A tryptophan sits in a loop at one end of this binding site, beside a helix lined with greasy side chains and a sheet of mixed polar and aromatic ones. It belongs to a C1q domain-containing protein from the mussel Mytilus, the target of a 64-residue, two-helix minibinder. All structures and outcomes here were computed, and none has been tested by experiment.

Target: MQLVIIIVSWIGPFLYYYGHEVSAAGIIESIQSDVHKILARSGWENPDKQKQKPAFHVNLSHILRGLSSDQIVKFDKVVTNVGKPYSPETGKFTAPRDGTYTFSWTCLTPPGSKFETRLAINNNHISGNRANAETIKQYVQTTKNAVVQMKKGDVATVRVLSVTGLTLHGSNYNFSSFSGFMI

Starting binder: SEQLAKEAAALRSAFTFYSNLVGYVAQHDKENPDDRLLSEDQDAEMLSDFDKRKSQYDAYMASV

Co-folded model of the target and the binder:
């Protein structure tokens, strides 16, 4: 009993530190490996481009400054982009085929800030997402999902939603994401 | 802290996409046994892997 307690106590803080750091980055790496395995086995990456199912997952890896109402958020770090329907240069997902698409986007904002976004198909509003940390001392993150019918050539974007008083003073720090696939 | 918030957001983003994909593929194959995306064995492996990642995800999020 005494030896077991000592060993567990001595190892515990070490495992927590390495587990905490490794579990974040290591879990992400394992998830991405699992996702790629699913996409490969399921034919999402079919060599016949007409039969590929589009899928993407992109992250924002830098600070956004000078945000304007209805500005497209350009997610610059590509994790997944099957068929390359998403352009990191423009921030646009273009539907390669008629169909039903699921989208998710996560907003992260630092303490003292508010970051509101919307999903738009072409210029039409679909849904809004608000990360509001104006009155708390911690980061706030929110994730929204949407299921949308699209025609070939329709464009999905995450855009800055205009709100009273804060957009130009808005987030200088964003670790937001945008992802989706054809159902 | 800022670093922990960034790590949690990145992990949540990755897990959200993964969870949605697994849910869709599993349901599709249940509803379309003659037009599967994955074989029965591959679906079982996918769901087993997902359970492991969900346990890791839940443990991490509880620690932050």
């Amino acid at each position: 009993m005494q030896l077991v307690i000592i060993i567990v106590s001595w190892i515990g803080p070490f495992l927590y530190y390495y587990g905490h750091e490794v579990s974040a980055a290591g879990i992400i790496e394992s998830i991405q490996s699992d996702v790629h395995k699913i996409l490969a086995r399921s034919g999402w990456e079919n060599p016949d481009k007409q039969k590929q199912k589009p899928a993407f997952h992109v992250n924002l890896s830098h600070i956004l400054r000078g945000l304007s109402s209805d500005q497209i958020v350009k997610f610059d770090k590509v994790v997944t982009n099957v068929g390359k329907p998403y352009s990191p240069e423009t921030g646009k997902f273009t539907a390669p085929r008629d169909g039903t698409y699921t989208f998710s986007w996560t907003c992260l904002t630092p303490p003292g800030s508010k970051f509101e976004t919307r999903l738009a198909i072409n210029n039409n509003h679909i849904s809004g997402n608000r990360a509001n940390a104006e009155t708390i001392k911690q980061y706030v993150q929110t994730t929204k999902n949407a299921v949308v019918q699209m025609k070939k050539g329709d464009v999905a974007t995450v855009r800055v939603l205009s709100v009273t008083g804060l957009t130009l003073h808005g987030s200088n720090y964003n670790f937001s994401s945008f992802s989706g696939f054809m159902i | 802290s800022e670093q922990l918030a960034k790590e949690a957001a990145a992990l949540r983003s990755a897990f959200t996409f993964y969870s949605n994909l697994v849910g869709y593929v599993a349901q599709h194959d249940k509803e379309n046994p003659d037009d599967r995306l994955l074989s029965e064995d591959q679906d079982a492996e996918m769901l087993s892997d997902f359970d492991k990642r969900k346990s890791q995800y839940d443990a991490y999020m509880a620690s932050v």

The binder's first helix lay along the target's helix and sheet, its connecting loop passed the target's Trp44, and its second helix ran back along the target's helix. Each variant was built on the running best and compared with it.

The first swap, L21S, replaced a first-helix leucine nestled among the target's Ile38, Leu39, Trp44 and Phe181. The variant was expected to be a much weaker binder. No reliable bound arrangement emerged, probably because a small, polar serine cannot fill that hydrophobic pocket.

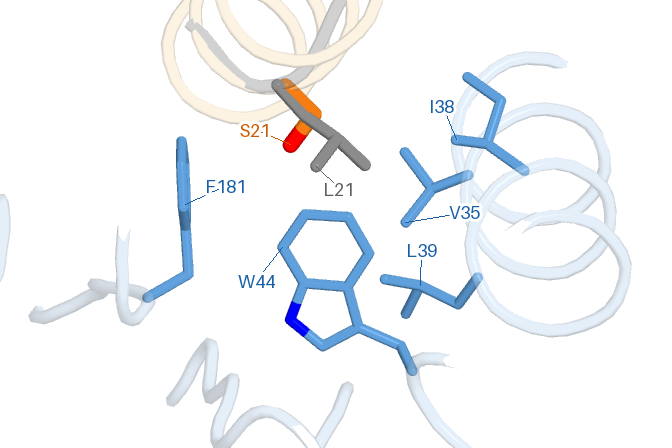
L21S beside the target's Ile38, Leu39, Trp44 and Phe181, with the old side chain gray, the new one orange and target residues blue. Here and below, any dashes link polar atoms that lie close in one sampled model; the description keeps to bonds found in a majority of the models.

R53K changed a second-helix arginine that lay against the target's Ser30 and Ile31 and formed a salt bridge with its Asp34. This was a better predicted binder and became the running best. Lysine kept the bridge and added a hydrogen bond to Ser30, so its compact charged tip may suit this spot better.

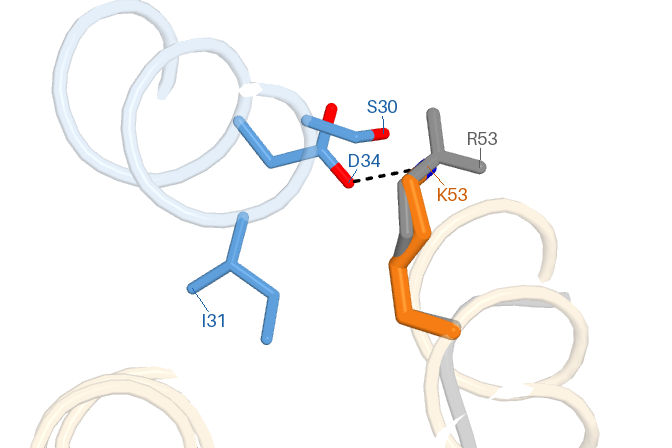
R53K with the target's Ser30, Ile31 and Asp34.

T16R+K53V altered that lysine along with a first-helix threonine that only grazed the target's Ser104, Thr143 and Asn145. The calculation strongly disfavored the pair. Arginine found no steady partner, valine kept only the target's Ile31, and the binder shifted. Losing the salt bridge is a plausible cause, though either swap could have contributed.

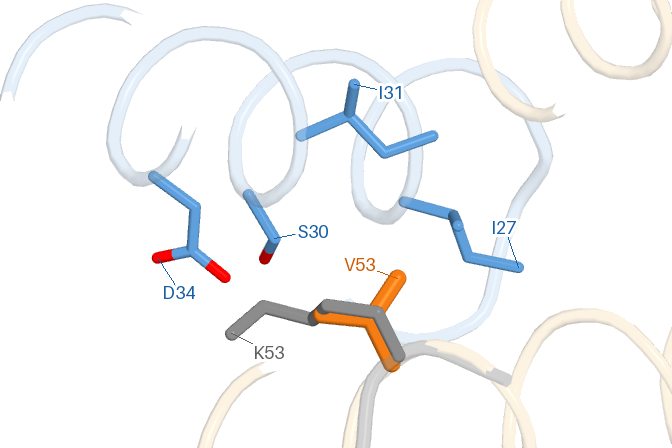
K53V with the target's Ile27, Ser30, Ile31 and Asp34.

In K6E+Q42F, the first-helix lysine had rested on the target's Phe175 and the second-helix glutamine on its Arg41. The result was a far poorer predicted binder. Phenylalanine reached the target's Lys37, Ile38 and Arg41, but glutamate made no lasting contact, and the first helix lost touches on the target's Tyr139 and Leu108. Those losses may have outweighed the new packing.

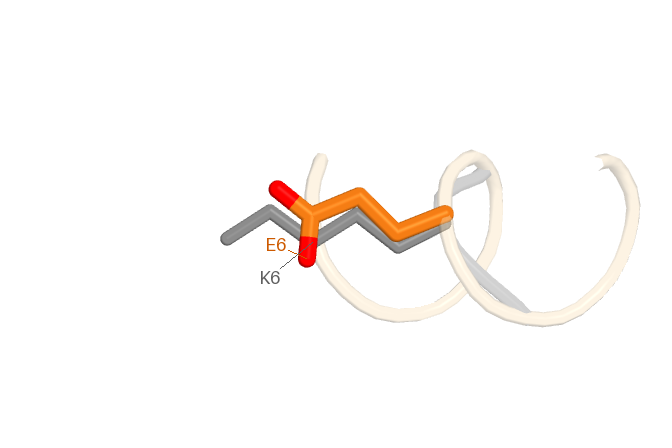
K6E, with no target residue near enough to draw.

E7D shortened a first-helix glutamate that touched the target's Ala24. The calculation disfavored it. Aspartate still reached Ala24, while hydrogen bonds to the target's Thr143 and His57 disappeared farther along. The local contacts do not explain why.

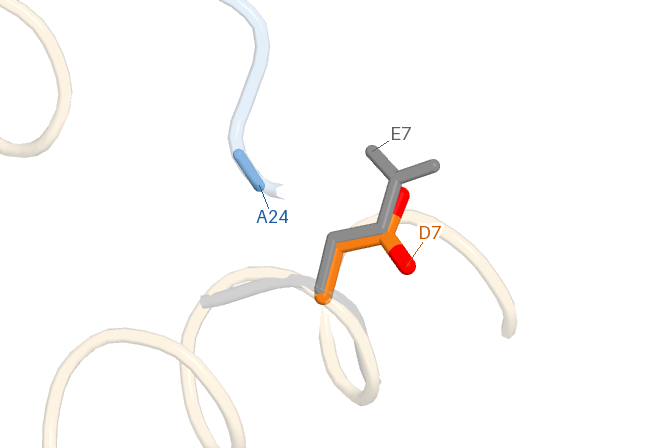
E7D next to the target's Ala24.

L21K+Y60H replaced the pocket leucine and a second-helix tyrosine that lay over the target's Ala24 and Ile27. The variant was expected to bind far more weakly. It had no dependable placement on the target. Burying a charge would be costly, which fits the serine result at position 21, but histidine's share is unknown.

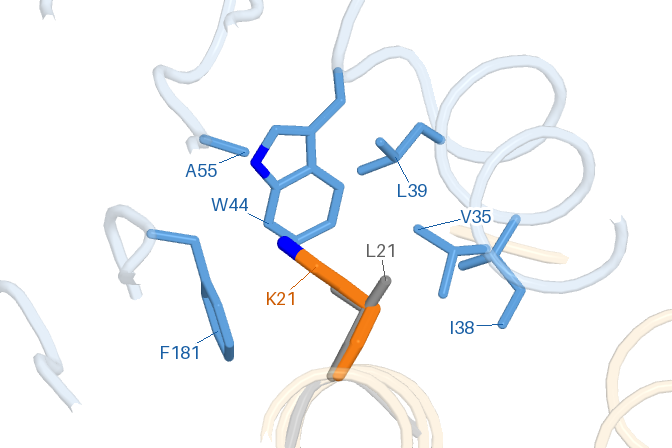
L21K amid the target's Ile38, Leu39, Trp44 and Phe181.

A9I+D49Y enlarged a first-helix alanine tucked against the target's Leu108 and Phe175, and replaced a second-helix aspartate that paired with the target's Lys37 but sat near its like-charged Asp34. This was a much poorer predicted binder. Tyrosine leaned on Asp34, isoleucine held nothing steadily, and the binder moved off the target's Tyr139. The branched side chain may have been too bulky, and the lost salt bridge could also matter.

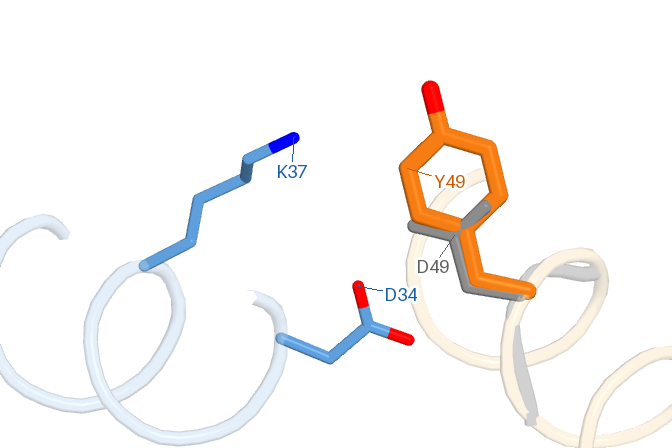
D49Y with the target's Asp34 and Lys37.

S13D+F17N changed the middle of the first helix, where serine hydrogen-bonded to the target's His57 and Ser177, and phenylalanine covered its Val35, Ser179, Gly180 and Phe181. The pair was disfavored by the calculation. Neither replacement kept a stable contact, and the binder slid. Asparagine probably could not cover the surface that the ring had, although the swaps cannot be separated.

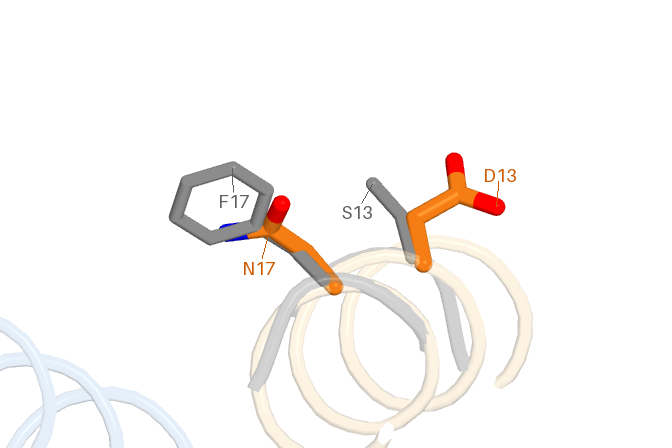
F17N and S13D, with no target residue within drawing range.

L11M+A14I altered a first-helix leucine touching the target's Ala24, Ile27 and Ile28, and an alanine touching Ile28. A weaker binder was expected. Methionine kept the same partners and isoleucine added the target's Ile31, Gln32 and His57, yet the binder's Val25 and Leu37 left the target's Trp44. Extra bulk in one place may have pried open another.

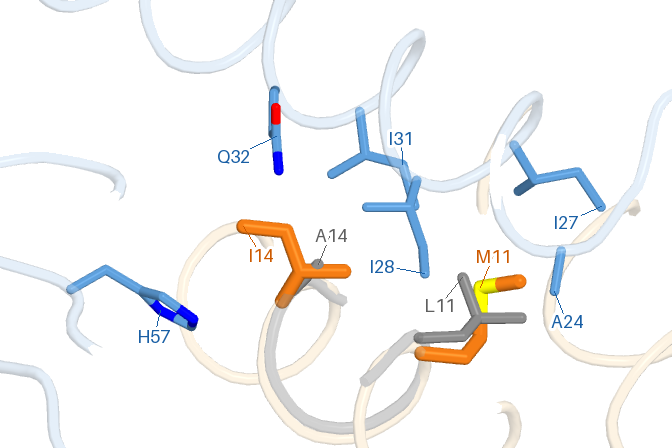
L11M and A14I with the target's Ala24, Ile27, Ile28, Ile31, Gln32 and His57.

T16H revisited the threonine that skimmed the target's sheet, and it gave a poorer predicted binder. Histidine settled on no partner, and the neighboring hydrogen bonds to the target's Thr143 and His57 were lost. Together with the earlier arginine, this hints that larger side chains fit badly here.

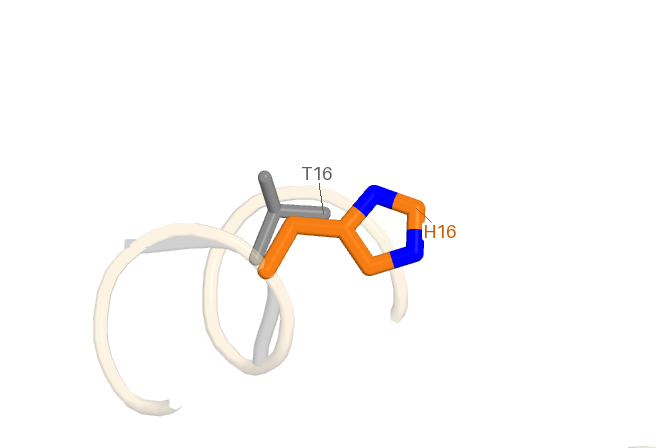
T16H, with no target residue close enough to show.

A9E put a charge in place of the alanine facing the target's Leu108 and Phe175. The calculation disfavored it heavily. Glutamate made no consistent contact, and the binder shifted, releasing the target's Tyr139. Since greasy isoleucine had also lost this patch, size may matter as much as charge.

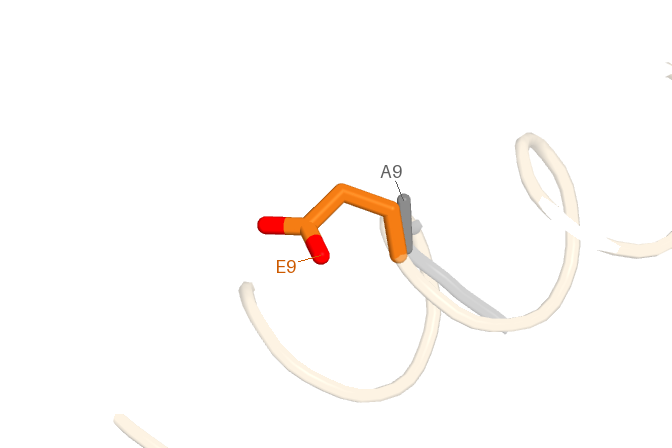
A9E, drawn without target residues because none is near enough.

M46Y exchanged a second-helix methionine that rested on the target's Ile38. The variant was expected to be a weaker binder. Tyrosine still touched Ile38, but the binder's Phe17 and Leu21 both lost the target's Phe181. Perhaps the rigid ring nudged the core where flexible methionine had adapted.

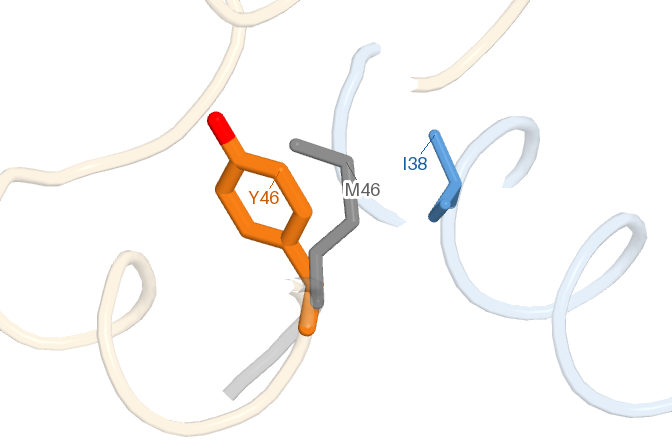
M46Y against the target's Ile38.

L11R+Q42D placed charges where leucine had met the target's Ala24, Ile27 and Ile28, and where glutamine had met its Arg41. This made a far poorer predicted binder. No trustworthy complex was found. Arginine on a hydrophobic patch is a natural suspect, though the aspartate was never tried alone.

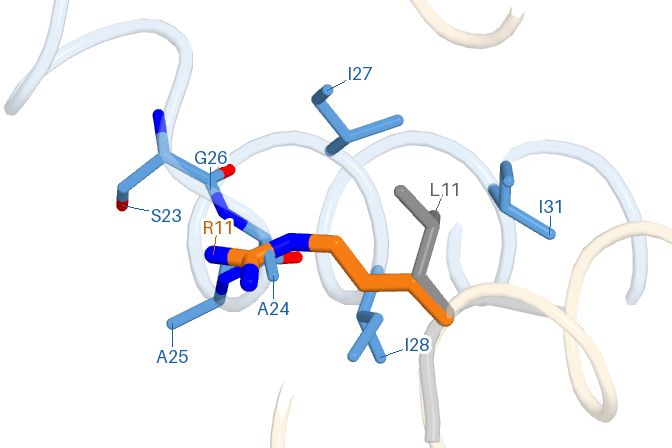
L11R beside the target helix, including Ala24, Ile27, Ile28 and Ile31.

Q42R changed only the glutamine lying on the target's Arg41, and the calculation was strongly against it. The new arginine sat close to Arg41, while distant contacts with the target's Tyr139 and Leu108 vanished. Repulsion may have contributed, but variants with phenylalanine or aspartate here also fared badly, so charge may not be the whole story.

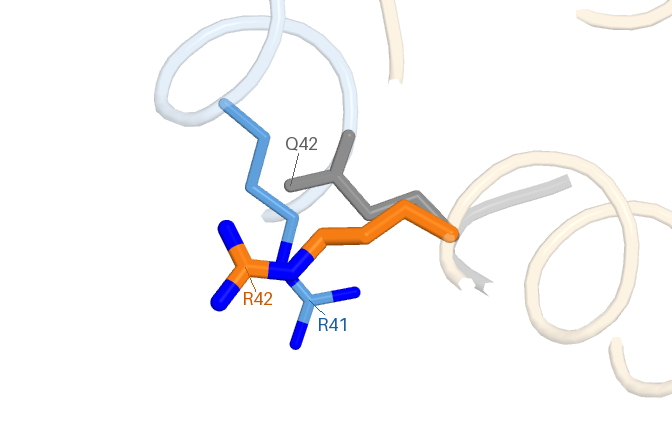
Q42R next to the target's Arg41.

F17Y+N20D added a hydroxyl to the ring covering the target's Val35 and sheet, and charged a first-helix asparagine that hydrogen-bonded to the target's Asn145 and touched its Phe181. The variant was expected to bind more weakly. The binder shifted, tyrosine retained only Val35 of the old partners, and aspartate had no regular contact. Both swaps add polarity near Phe181, which this surface may tolerate poorly.

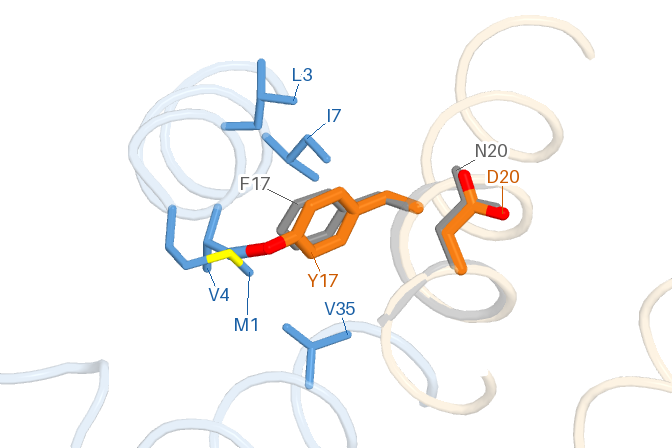
F17Y and N20D with the target's Met1, Leu3, Val4, Ile7 and Val35.

L37E+E45Q replaced a loop leucine that touched the target's Trp44 and a second-helix glutamate that formed salt bridges with its Lys37 and Arg41. The calculation favored this variant, and it became the running best. Gln45 had no steady partner, but the binder's Glu37 paired with the target's Lys51 and Lys53, touched its Ser42 and hydrogen-bonded to the backbone of its Gly43. The binder's Arg36 also gained a backbone hydrogen bond to the target's Lys49. An acid plausibly suits this lysine-rich loop, though neither swap was tested alone.

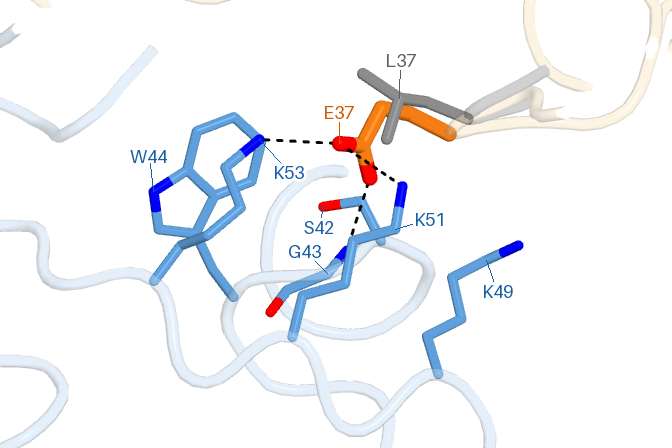
L37E with the target's Ser42, Gly43, Trp44, Lys49, Lys51 and Lys53.

That design, carrying R53K+L37E+E45Q, was the best overall. It was a far better predicted binder than the start, with a confidently modelled interface.

Final binder: SEQLAKEAAALRSAFTFYSNLVGYVAQHDKENPDDRELSEDQDAQMLSDFDKKKSQYDAYMASV

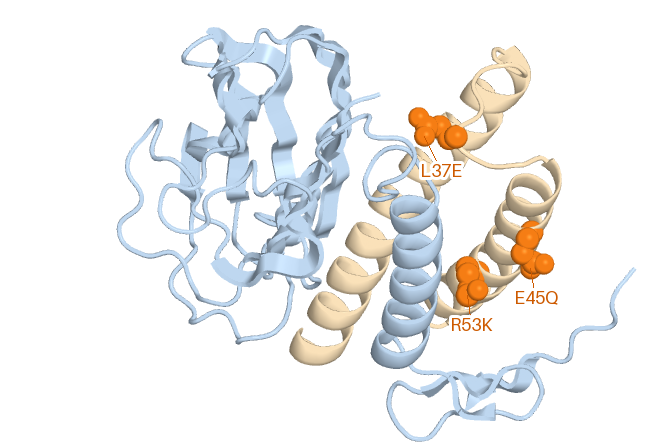
The final complex, with the target pale blue, the binder pale orange and the changed side chains as orange spheres.

Against this target, the predictions favor a snug hydrophobic core with complementary charges around it. On the binder, that means leucine at 21 for the pocket by the target's Trp44, phenylalanine at 17 over the sheet, and nonpolar side chains at 11 and 46 against the target's helix. They favor keeping positions 9, 14 and 16 small, and retaining the hydrogen bonds from the binder's Ser13 and Asn20. At the rim, they prefer lysine at 53 facing the target's Ser30 and Asp34, glutamine at 42 and, as part of a pair of swaps, glutamate at 37 facing the target's loop lysines. They weigh against polar or charged groups in the core, a positive charge beside the target's Arg41, and added bulk that gains a local contact while loosening the rest of the first helix.